# Designing an antibody against cystatin Hv-CPI6

The antibody covers the N-terminal tail of cystatin Hv-CPI6, from Cucumis, and a neighbouring stretch of beta sheet, where oily side chains lie among polar and charged ones.

Target sequence: MGRAEPIKDVNDSEVKFAAGQAVKIHNDQKHDTLVFIRVVNGLKQEVDTAKLYSLLIEATNGDGTHWGYIAKIKLWPKAPSHYDPYSHTFELISWEDPLKFWN

Starting antibody variable domains: VH: EVQLVESGGGLVQPGGSLRLSCVASGFTFSSYAMNWVRQAPGKGLEWLSYISSDGSSIYYADSVKGRFTISRDNAKNSMYLQMNSLRAEDTAVYYCVRELDGEEINEITNAFDSWGQGTLVTVSS VL: DIVMTQSPLSLPVTPGEPASISCRSSQSLLQVGVTFLDWYLQKPGQSPQLLIYLASKRASGVPDRFSGSGSGTDFTLKISRVEAEDVGVYYCMQSLDDPTFGQGTRLEIK

Modelled complex:
Amino acid sequence: MGRAEPIKDVNDSEVKFAAGQAVKIHNDQKHDTLVFIRVVNGLKQEVDTAKLYSLLIEATNGDGTHWGYIAKIKLWPKAPSHYDPYSHTFELISWEDPLKFWN
Amino acid sequence: EVQLVESGGGLVQPGGSLRLSCVASGFTFSSYAMNWVRQAPGKGLEWLSYISSDGSSIYYADSVKGRFTISRDNAKNSMYLQMNSLRAEDTAVYYCVRELDGEEINEITNAFDSWGQGTLVTVSS
Amino acid sequence: DIVMTQSPLSLPVTPGEPASISCRSSQSLLQVGVTFLDWYLQKPGQSPQLLIYLASKRASGVPDRFSGSGSGTDFTLKISRVEAEDVGVYYCMQSLDDPTFGQGTRLEIK
Repeated sequence: MGRAEPIKDVNDSEVKFAAGQAVKIHNDQKHDTLVFIRVVNGLKQEVDTAKLYSLLIEATNGDGTHWGYIAKIKLWPKAPSHYDPYSHTFELISWEDPLKFWN
Repeated sequence: EVQLVESGGGLVQPGGSLRLSCVASGFTFSSYAMNWVRQAPGKGLEWLSYISSDGSSIYYADSVKGRFTISRDNAKNSMYLQMNSLRAEDTAVYYCVRELDGEEINEITNAFDSWGQGTLVTVSS
Repeated sequence: DIVMTQSPLSLPVTPGEPASISCRSSQSLLQVGVTFLDWYLQKPGQSPQLLIYLASKRASGVPDRFSGSGSGTDFTLKISRVEAEDVGVYYCMQSLDDPTFGQGTRLEIK
């Protein structure tokens, strides 16, 4: 068990990939059409053999309005492959209702 | 019953060294992150160091970085603080502190849920 | 470092009356719906004990006369009816980064 701590670089490739997977899983599960824009901030924590990301994700449904979503997603590393440098198993733990980012 | 028992405090001259120990019981020690916190006589609390449950992540306060070393031995249910180059301002009661396990309560938290009774370190000429 | 500022530093209270302690952080402690603000009580001659975590959640065994509230940078610990056993020094702590404590508020019966 590690300390929950802020993500220092929200543009890190693993963080962005985890956020994109969270949006994809959410869209598939809820039949939604959100478009991922960016990670605003987040927390990371080592939990047993996984990483837990808690992310504030900015997304839109294409109407020009940006919304904030809080997603918890677990990643387990698996052997990296030549075709997928982000070889992880993903589990979306939670997805929270949107927060309005912009006025 | 959760218990944390510190030992190894005492009187030491400036520039000296001490090794503090903390023995844990009543919980699965290897599942918890641990901290050291100190309190100078009549003063407030100062966090000093953190070690993750498997020892893979370690942090230090700037005031002790380079002089103090935290470690743990999960087989002995023990945590340690090696204190070198001691100064008068290191005089304090030193607490062994357990970090709350957020997984058990389904929360994300770094709160300190259990504290030992403390061991006094006096650095004096 | 995140600076934590408490007020008042000394709080004399008549038994049975409410008490309120303020804590302010130099930056927001809110991240992704999590507020990294905790409260501790150190009774005379004792080690600190956890009272409140996540700004508002009572630790196990803490009476419901203790409550925490606050937003981003401004936090309050309230005791609805002070009892003699509540005497001690109250500390707020942020744990968003390397932990830092407020200066402490000494609660005394007058």

The structures and binding effects described here are plausible, but all are computed rather than measured. Numbering is sequential along each chain, and the binding loops are called H1 to H3 in the heavy chain and L1 to L3 in the light chain. Each mutant is built from, and compared with, the working design, meaning the best so far.

## 1. What comes of heavy-chain glutamate 103 to leucine, with light-chain glutamine 31 to asparagine and valine 32 to isoleucine?

Predicted binding is weaker, so the starting design stays. In L1, both replacements keep much the same contacts around target Leu43. In H3, the leucine still lies against target Val47 and also reaches Met1. Losing the negative charge may matter, but the contacts offer no clear explanation.

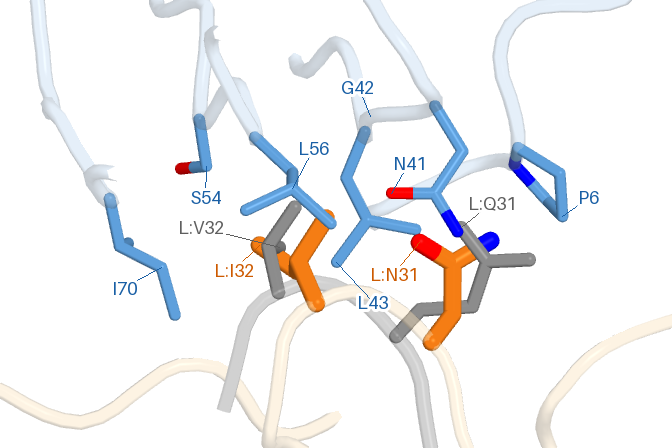
Light-chain valine 32 to isoleucine and glutamine 31 to asparagine, with old side chains gray, new ones orange, and target residues including Asn41, Leu43 and Leu56 blue. Each close-up shows one of several predicted models, with close polar atoms joined by dashes; the discussion ignores those that don't recur across predictions.

## 2. How about heavy-chain glutamate 103 to methionine and light-chain aspartate 98 to glutamine?

This mutant is less likely to bind, by the model. The H3 methionine trades target Val47 for Met1, while the neutral L3 glutamine gives up a salt bridge to target Arg3. Nearby light-chain backbone gains hydrogen bonds to that arginine, apparently too little compensation.

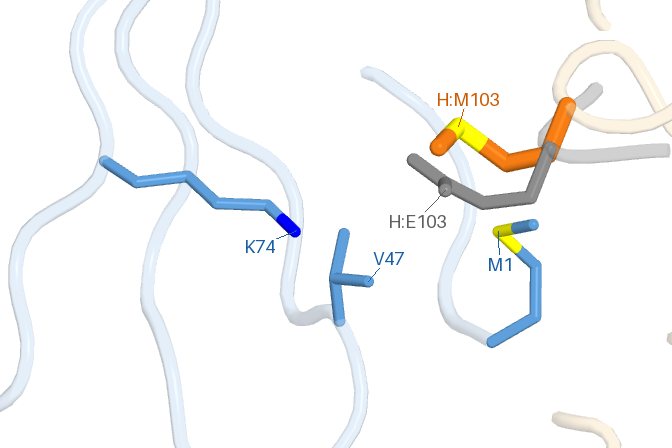
Heavy-chain glutamate 103 to methionine, beside target Met1, Val47 and Lys74.

## 3. What follows from heavy-chain glutamate 103 to histidine and asparagine 110 to proline, plus light-chain aspartate 97 to asparagine?

A large predicted loss follows, and the antibody cannot be placed reliably. In H3, heavy-chain Asn110 had hydrogen-bonded to the backbone of target Ala4. Proline cannot donate such a bond, a possible cause alongside the removal of negative charges from H3 and L3.

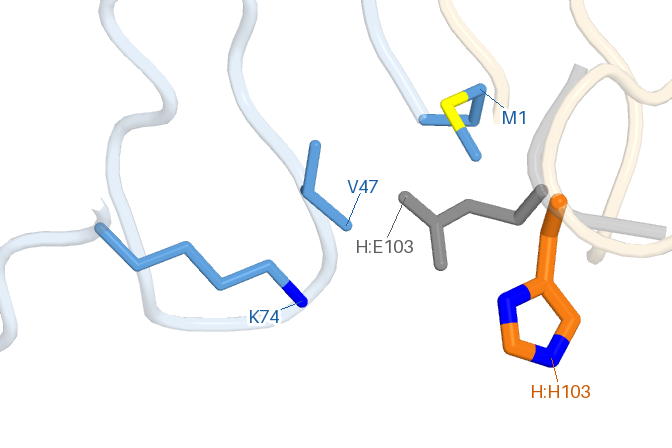
Heavy-chain glutamate 103 to histidine, laid onto the earlier pose near target Met1, Val47 and Lys74.

## 4. What do heavy-chain tyrosine 59 to aspartate and light-chain glycine 33 to serine do?

They bring a predicted gain, and both enter the working design. The contacts do not explain why. The H2 tyrosine had rested against target Arg3 and hydrogen-bonded to Glu5, whereas aspartate only grazes Arg3. The L1 serine just brushes target Ile70 and Glu96, and light-chain Asp98 loses its salt bridge.

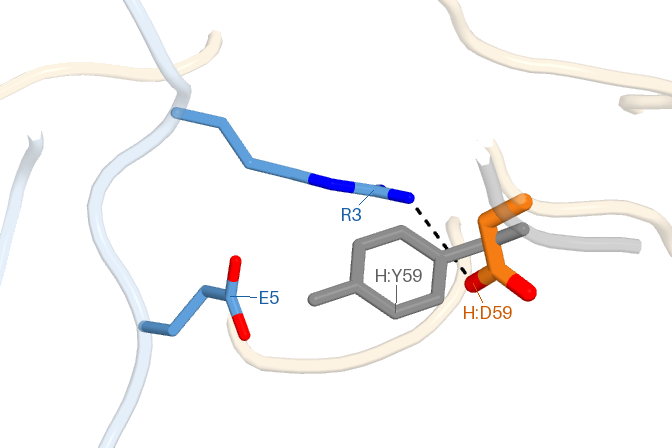
Heavy-chain tyrosine 59 to aspartate, with target Arg3 and Glu5.

## 5. What if H3 takes heavy-chain glutamate 103 to aspartate and asparagine 110 to aspartate?

Predicted binding is much weaker, with no dependable pose. In the working design, heavy-chain Glu103 forms a salt bridge with target Lys74, and heavy-chain Asn110 bonds to the target's Ala4 backbone. Shortening one side chain and charging the other may unsettle both attachments.

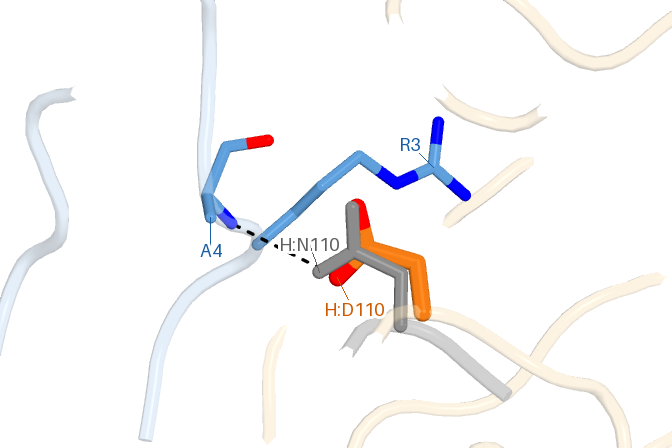
Heavy-chain asparagine 110 to aspartate, near target Arg3 and Ala4.

## 6. And if those same two edits come with light-chain glutamine 31 to methionine?

The result is a predicted loss. Heavy-chain Asp103 has no lasting hold on the target, and heavy-chain Asp110 lacks the bond to target Ala4. The L1 methionine, however, adds target Pro6 and Gly42 to glutamine's contacts. Since it alone separates this mutant from the previous one, it seems to soften the loss.

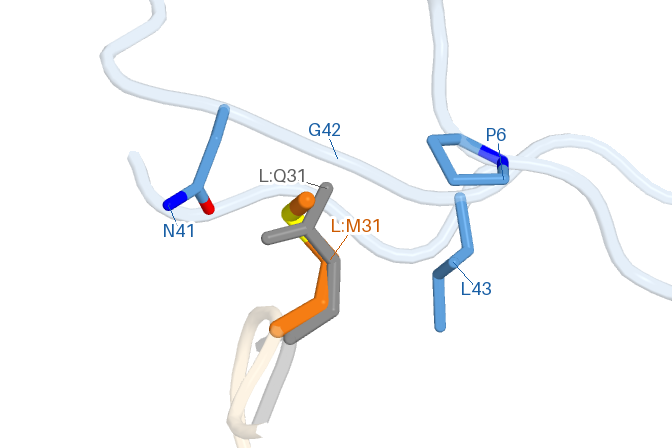
Light-chain glutamine 31 to methionine, among target Pro6, Asn41, Gly42 and Leu43.

## 7. How does heavy-chain asparagine 110 to aspartate fare with light-chain serine 33 to glycine?

By the model, the mutant is far less likely to bind, and its placement is uncertain. The L1 serine had hardly touched the target, so suspicion falls on disturbing the H3 contacts with target Arg3 and Ala4, though neither edit is tested alone.

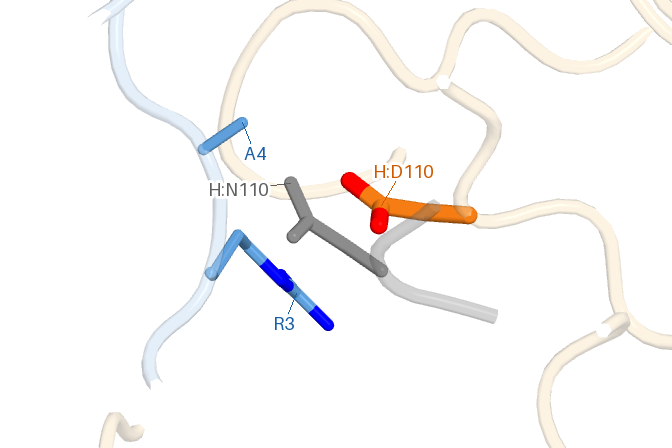
Heavy-chain asparagine 110 to aspartate, alongside target Arg3 and Ala4.

## 8. What about light-chain phenylalanine 36 to serine and aspartate 97 to serine?

The predicted loss is large, and no trustworthy pose emerges. The L1 phenylalanine had touched both target Ala4 in the tail and Leu43 in the sheet, while the L3 aspartate was peripheral. A small, polar serine probably cannot fill the ring's place.

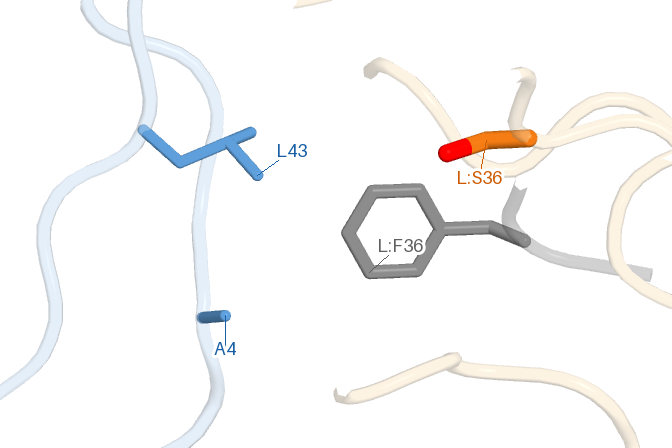
Light-chain phenylalanine 36 to serine, with target Ala4 and Leu43.

## 9. Where do heavy-chain serine 53 to aspartate and light-chain phenylalanine 36 to tyrosine lead?

They lead to much weaker predicted binding, without a reliable structure. The H2 serine had held target Met1 through two hydrogen bonds, which aspartate might disrupt. Tyrosine adds a hydroxyl to a ring that meets nonpolar target Ala4 and Leu43. Either edit could be responsible.

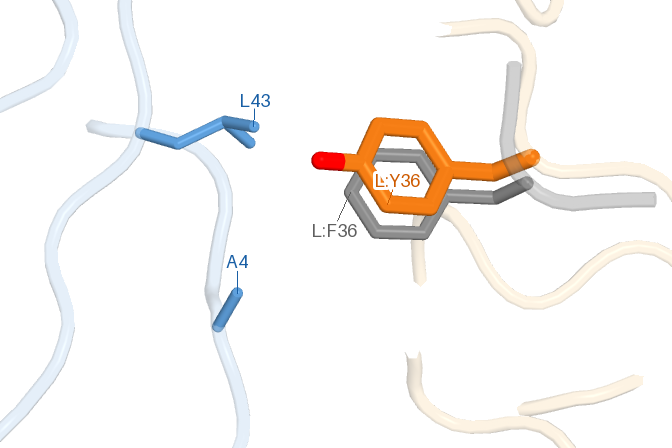
Light-chain phenylalanine 36 to tyrosine, beside target Ala4 and Leu43.

## 10. What is the effect of heavy-chain glutamate 103 to leucine and light-chain valine 34 to glutamate?

Binding becomes less likely, by the model. The L1 glutamate stays against target Leu43 and gains a salt bridge to Lys72. The H3 leucine touches target Lys74 but cannot pair with its charge, and light-chain Leu96 leaves target Pro6. These losses appear to outweigh the new contacts.

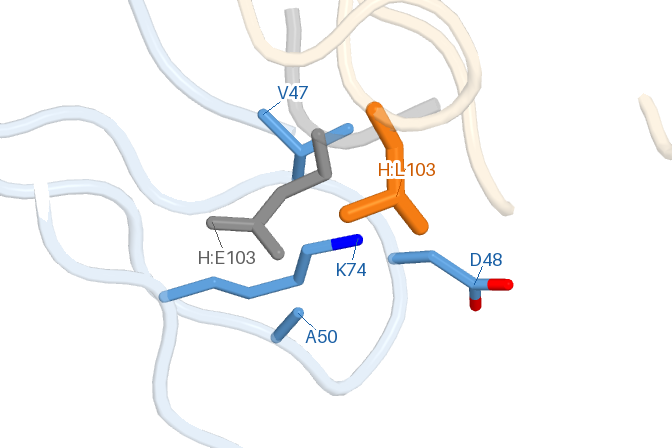
Heavy-chain glutamate 103 to leucine near target Val47, Ala50 and Lys74, with the old binder laid onto the new pose.

## 11. What happens with heavy-chain isoleucine 108 to glutamine and asparagine 110 to aspartate, plus light-chain phenylalanine 36 to methionine?

There is a large predicted loss, leaving no credible pose. The original H3 residues had contacted target Lys72, Arg3 and Ala4, and the L1 ring had met target Ala4 and Leu43. With three contacting side chains replaced together, the cause cannot be singled out.

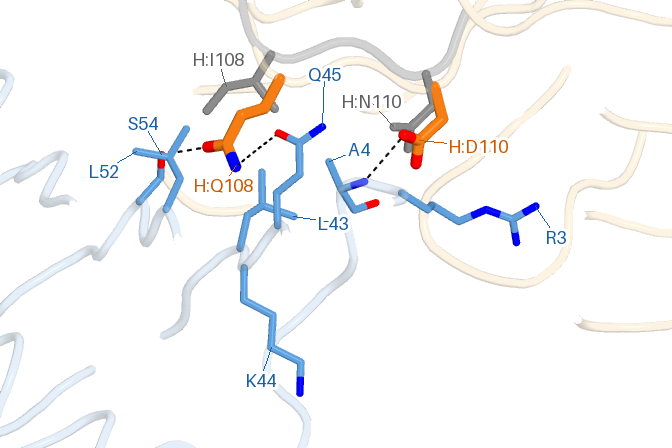
Heavy-chain isoleucine 108 to glutamine and asparagine 110 to aspartate, near target Arg3, Ala4, Leu43 and Gln45.

## 12. How about heavy-chain glycine 102 to serine and glutamate 103 to aspartate, with light-chain glutamine 31 to methionine?

Predicted binding is stronger, and all three edits carry forward. The H3 serine hydrogen-bonds to target Gln45, where glycine had made no stable contact. The L1 methionine settles against nonpolar target Pro6 and Leu43, and light-chain Ser33 gains a bond to target Glu96. Together these plausibly outweigh the shorter aspartate's drawbacks: it loses the bridge to target Lys74 and lies near the like charge of target Asp48.

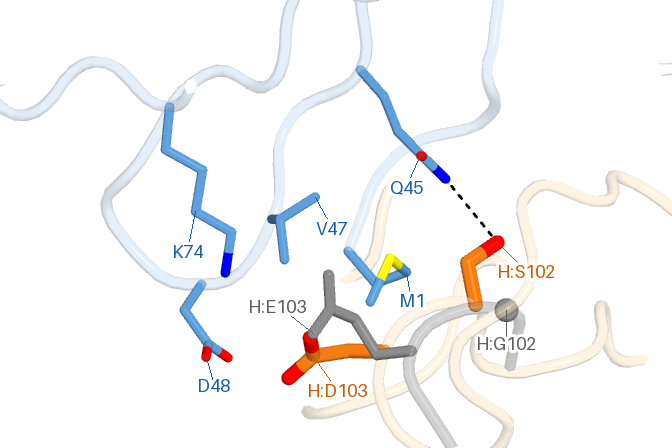
Heavy-chain glycine 102 to serine and glutamate 103 to aspartate, with target Gln45, Val47, Asp48 and Lys74.

## 13. What comes of heavy-chain serine 102 to glutamate and asparagine 110 to serine, with light-chain serine 33 to leucine?

This mutant is far less likely to bind, by the model. The three positions give up hydrogen bonds to target Gln45, Ala4 and Glu96, respectively, and the antibody shifts. A new bond to target Arg3 and leucine's contact with target Leu56 seem a poor exchange.

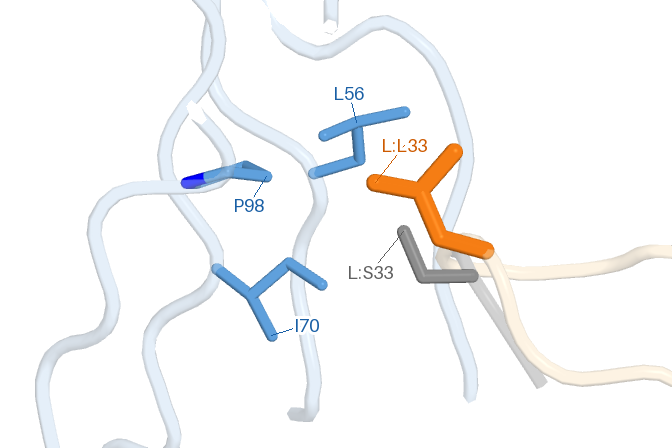
Light-chain serine 33 to leucine near target Leu56, Ile70 and Pro98, with the old binder laid onto the new pose.

## 14. What do heavy-chain serine 102 to isoleucine and light-chain phenylalanine 36 to tryptophan do?

They make predicted binding much weaker and leave the pose unresolved. Isoleucine has no hydroxyl to offer target Gln45, and tryptophan may be too bulky for the space by target Ala4 and Leu43.

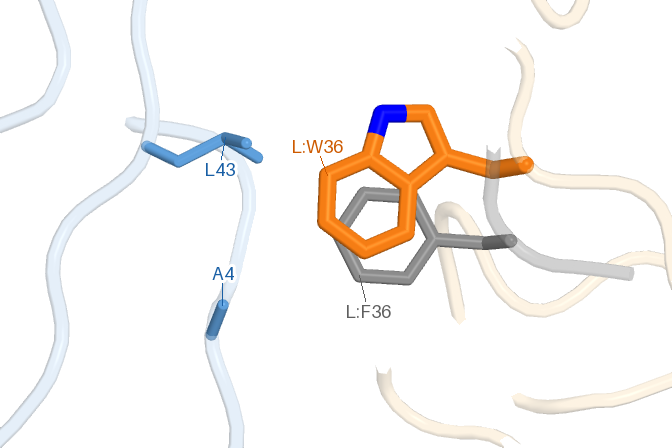
Light-chain phenylalanine 36 to tryptophan, near target Ala4 and Leu43.

## 15. What if the edits are heavy-chain alanine 33 to lysine and serine 53 to arginine?

A large predicted loss results. The H1 lysine reaches target Gly2 and Arg3, but the H2 arginine loses both of serine's hydrogen bonds to target Met1. Heavy-chain Ser102 also releases target Gln45. Adding two positive charges near the tail's own arginine may be unfavorable too.

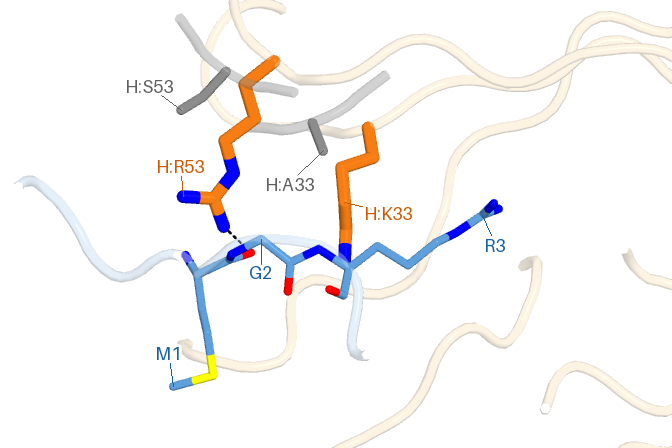
Heavy-chain alanine 33 to lysine and serine 53 to arginine, beside target Met1, Gly2 and Arg3.

## 16. How do light-chain methionine 31 to leucine, phenylalanine 36 to methionine and proline 99 to aspartate fare?

Predicted binding weakens. Leucine preserves the contacts with target Pro6 and Leu43, and the L3 aspartate adds a salt bridge to target Arg3. The likeliest cost is light-chain Met36, which loses target Leu43 and only skims Ala4.

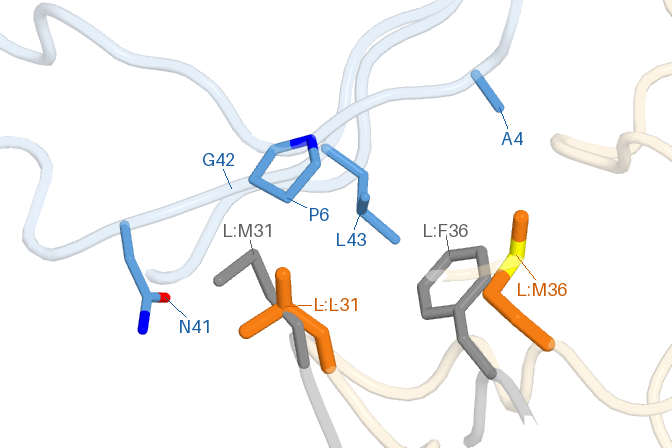
Light-chain methionine 31 to leucine and phenylalanine 36 to methionine, with target Ala4, Pro6 and Leu43.

## 17. What do heavy-chain asparagine 110 to aspartate and light-chain serine 33 to glycine do in the present working design?

The mutant is more likely to bind, by the model, and both edits are kept. The H3 aspartate retains a hydrogen bond to the target's Ala4 backbone and adds one to Gln45. The L1 glycine exchanges serine's contacts with target Ile70 and Glu96 for a backbone bond to Lys72.

The same pair gives a large predicted loss in mutant 7. Only the edits of mutant 12 separate the two backgrounds, so they presumably arrange the loops to accommodate it.

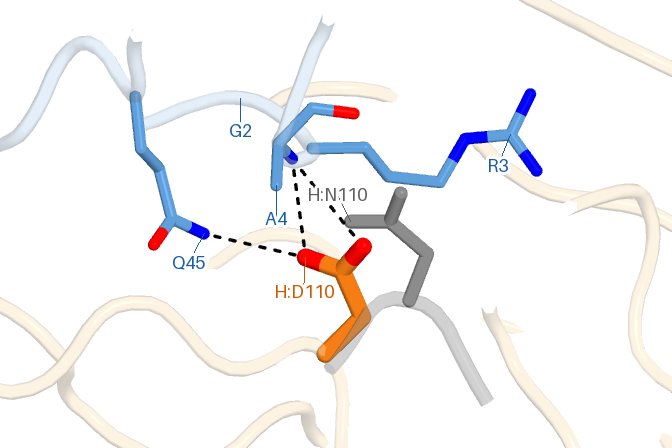
Heavy-chain asparagine 110 to aspartate, among target Gly2, Arg3, Ala4 and Gln45.

## 18. What follows from heavy-chain serine 52 to asparagine and aspartate 103 to asparagine, plus light-chain valine 34 to aspartate?

The predicted loss is large. In the working design, heavy-chain Asp103 now has a salt bridge to target Lys74, which asparagine reduces to hydrogen bonding. The L1 aspartate pairs with target Lys72 but abandons Leu43, and light-chain Gly33 loses its backbone bond. The H2 edit makes little contact, so the other two look more costly.

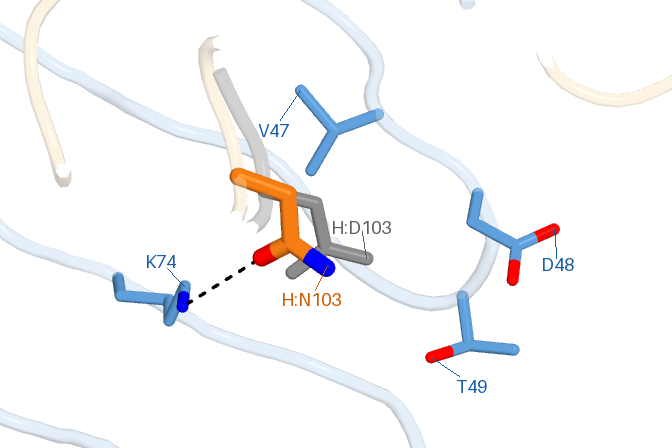
Heavy-chain aspartate 103 to asparagine, near target Val47, Asp48 and Lys74.

## Which design comes out best?

Mutant 17 does, with much stronger predicted binding than the start. It carries heavy-chain Asp59, Ser102, Asp103 and Asp110, plus light-chain Met31. Light-chain position 33 is back to glycine.

Final sequences: VH: EVQLVESGGGLVQPGGSLRLSCVASGFTFSSYAMNWVRQAPGKGLEWLSYISSDGSSIDYADSVKGRFTISRDNAKNSMYLQMNSLRAEDTAVYYCVRELDSDEINEITDAFDSWGQGTLVTVSS VL: DIVMTQSPLSLPVTPGEPASISCRSSQSLLMVGVTFLDWYLQKPGQSPQLLIYLASKRASGVPDRFSGSGSGTDFTLKISRVEAEDVGVYYCMQSLDDPTFGQGTRLEIK

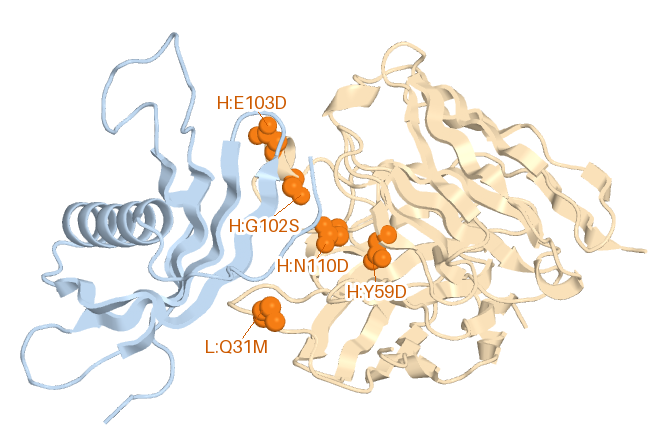
The final complex, with the target pale blue, the antibody pale orange and side chains that differ from the start as orange spheres.

## What does this target want from a binder?

Along the tail, the predictions favor hydrogen bonds and negative charge. Heavy-chain Ser53, Tyr50 and Asp110 bond to the target backbone at Met1, Arg3 and Ala4, respectively. Heavy-chain Asp59 and light-chain Asp98 both form salt bridges with target Arg3 in the final model.

Around target Leu43, they favor nonpolar side chains: light-chain Met31, Val32, Val34 and Phe36, with heavy-chain Ile108. Further along the sheet, they favor short polar partners for target Gln45, namely heavy-chain Ser102 and Asp110, and an acid at heavy-chain position 103 for target Lys74. Heavy-chain Asp110 is part of a predicted gain only once the edits of mutant 12 are present.

The predictions discourage replacing light-chain Phe36 or heavy-chain Ser53 and Ser102, removing the acid at heavy-chain position 103, or putting one at light-chain position 34. Every such mutant shows a predicted loss, although each carries several edits, so individual blame remains an inference. In these models, a new salt bridge is no assurance of improvement when existing packing is lost.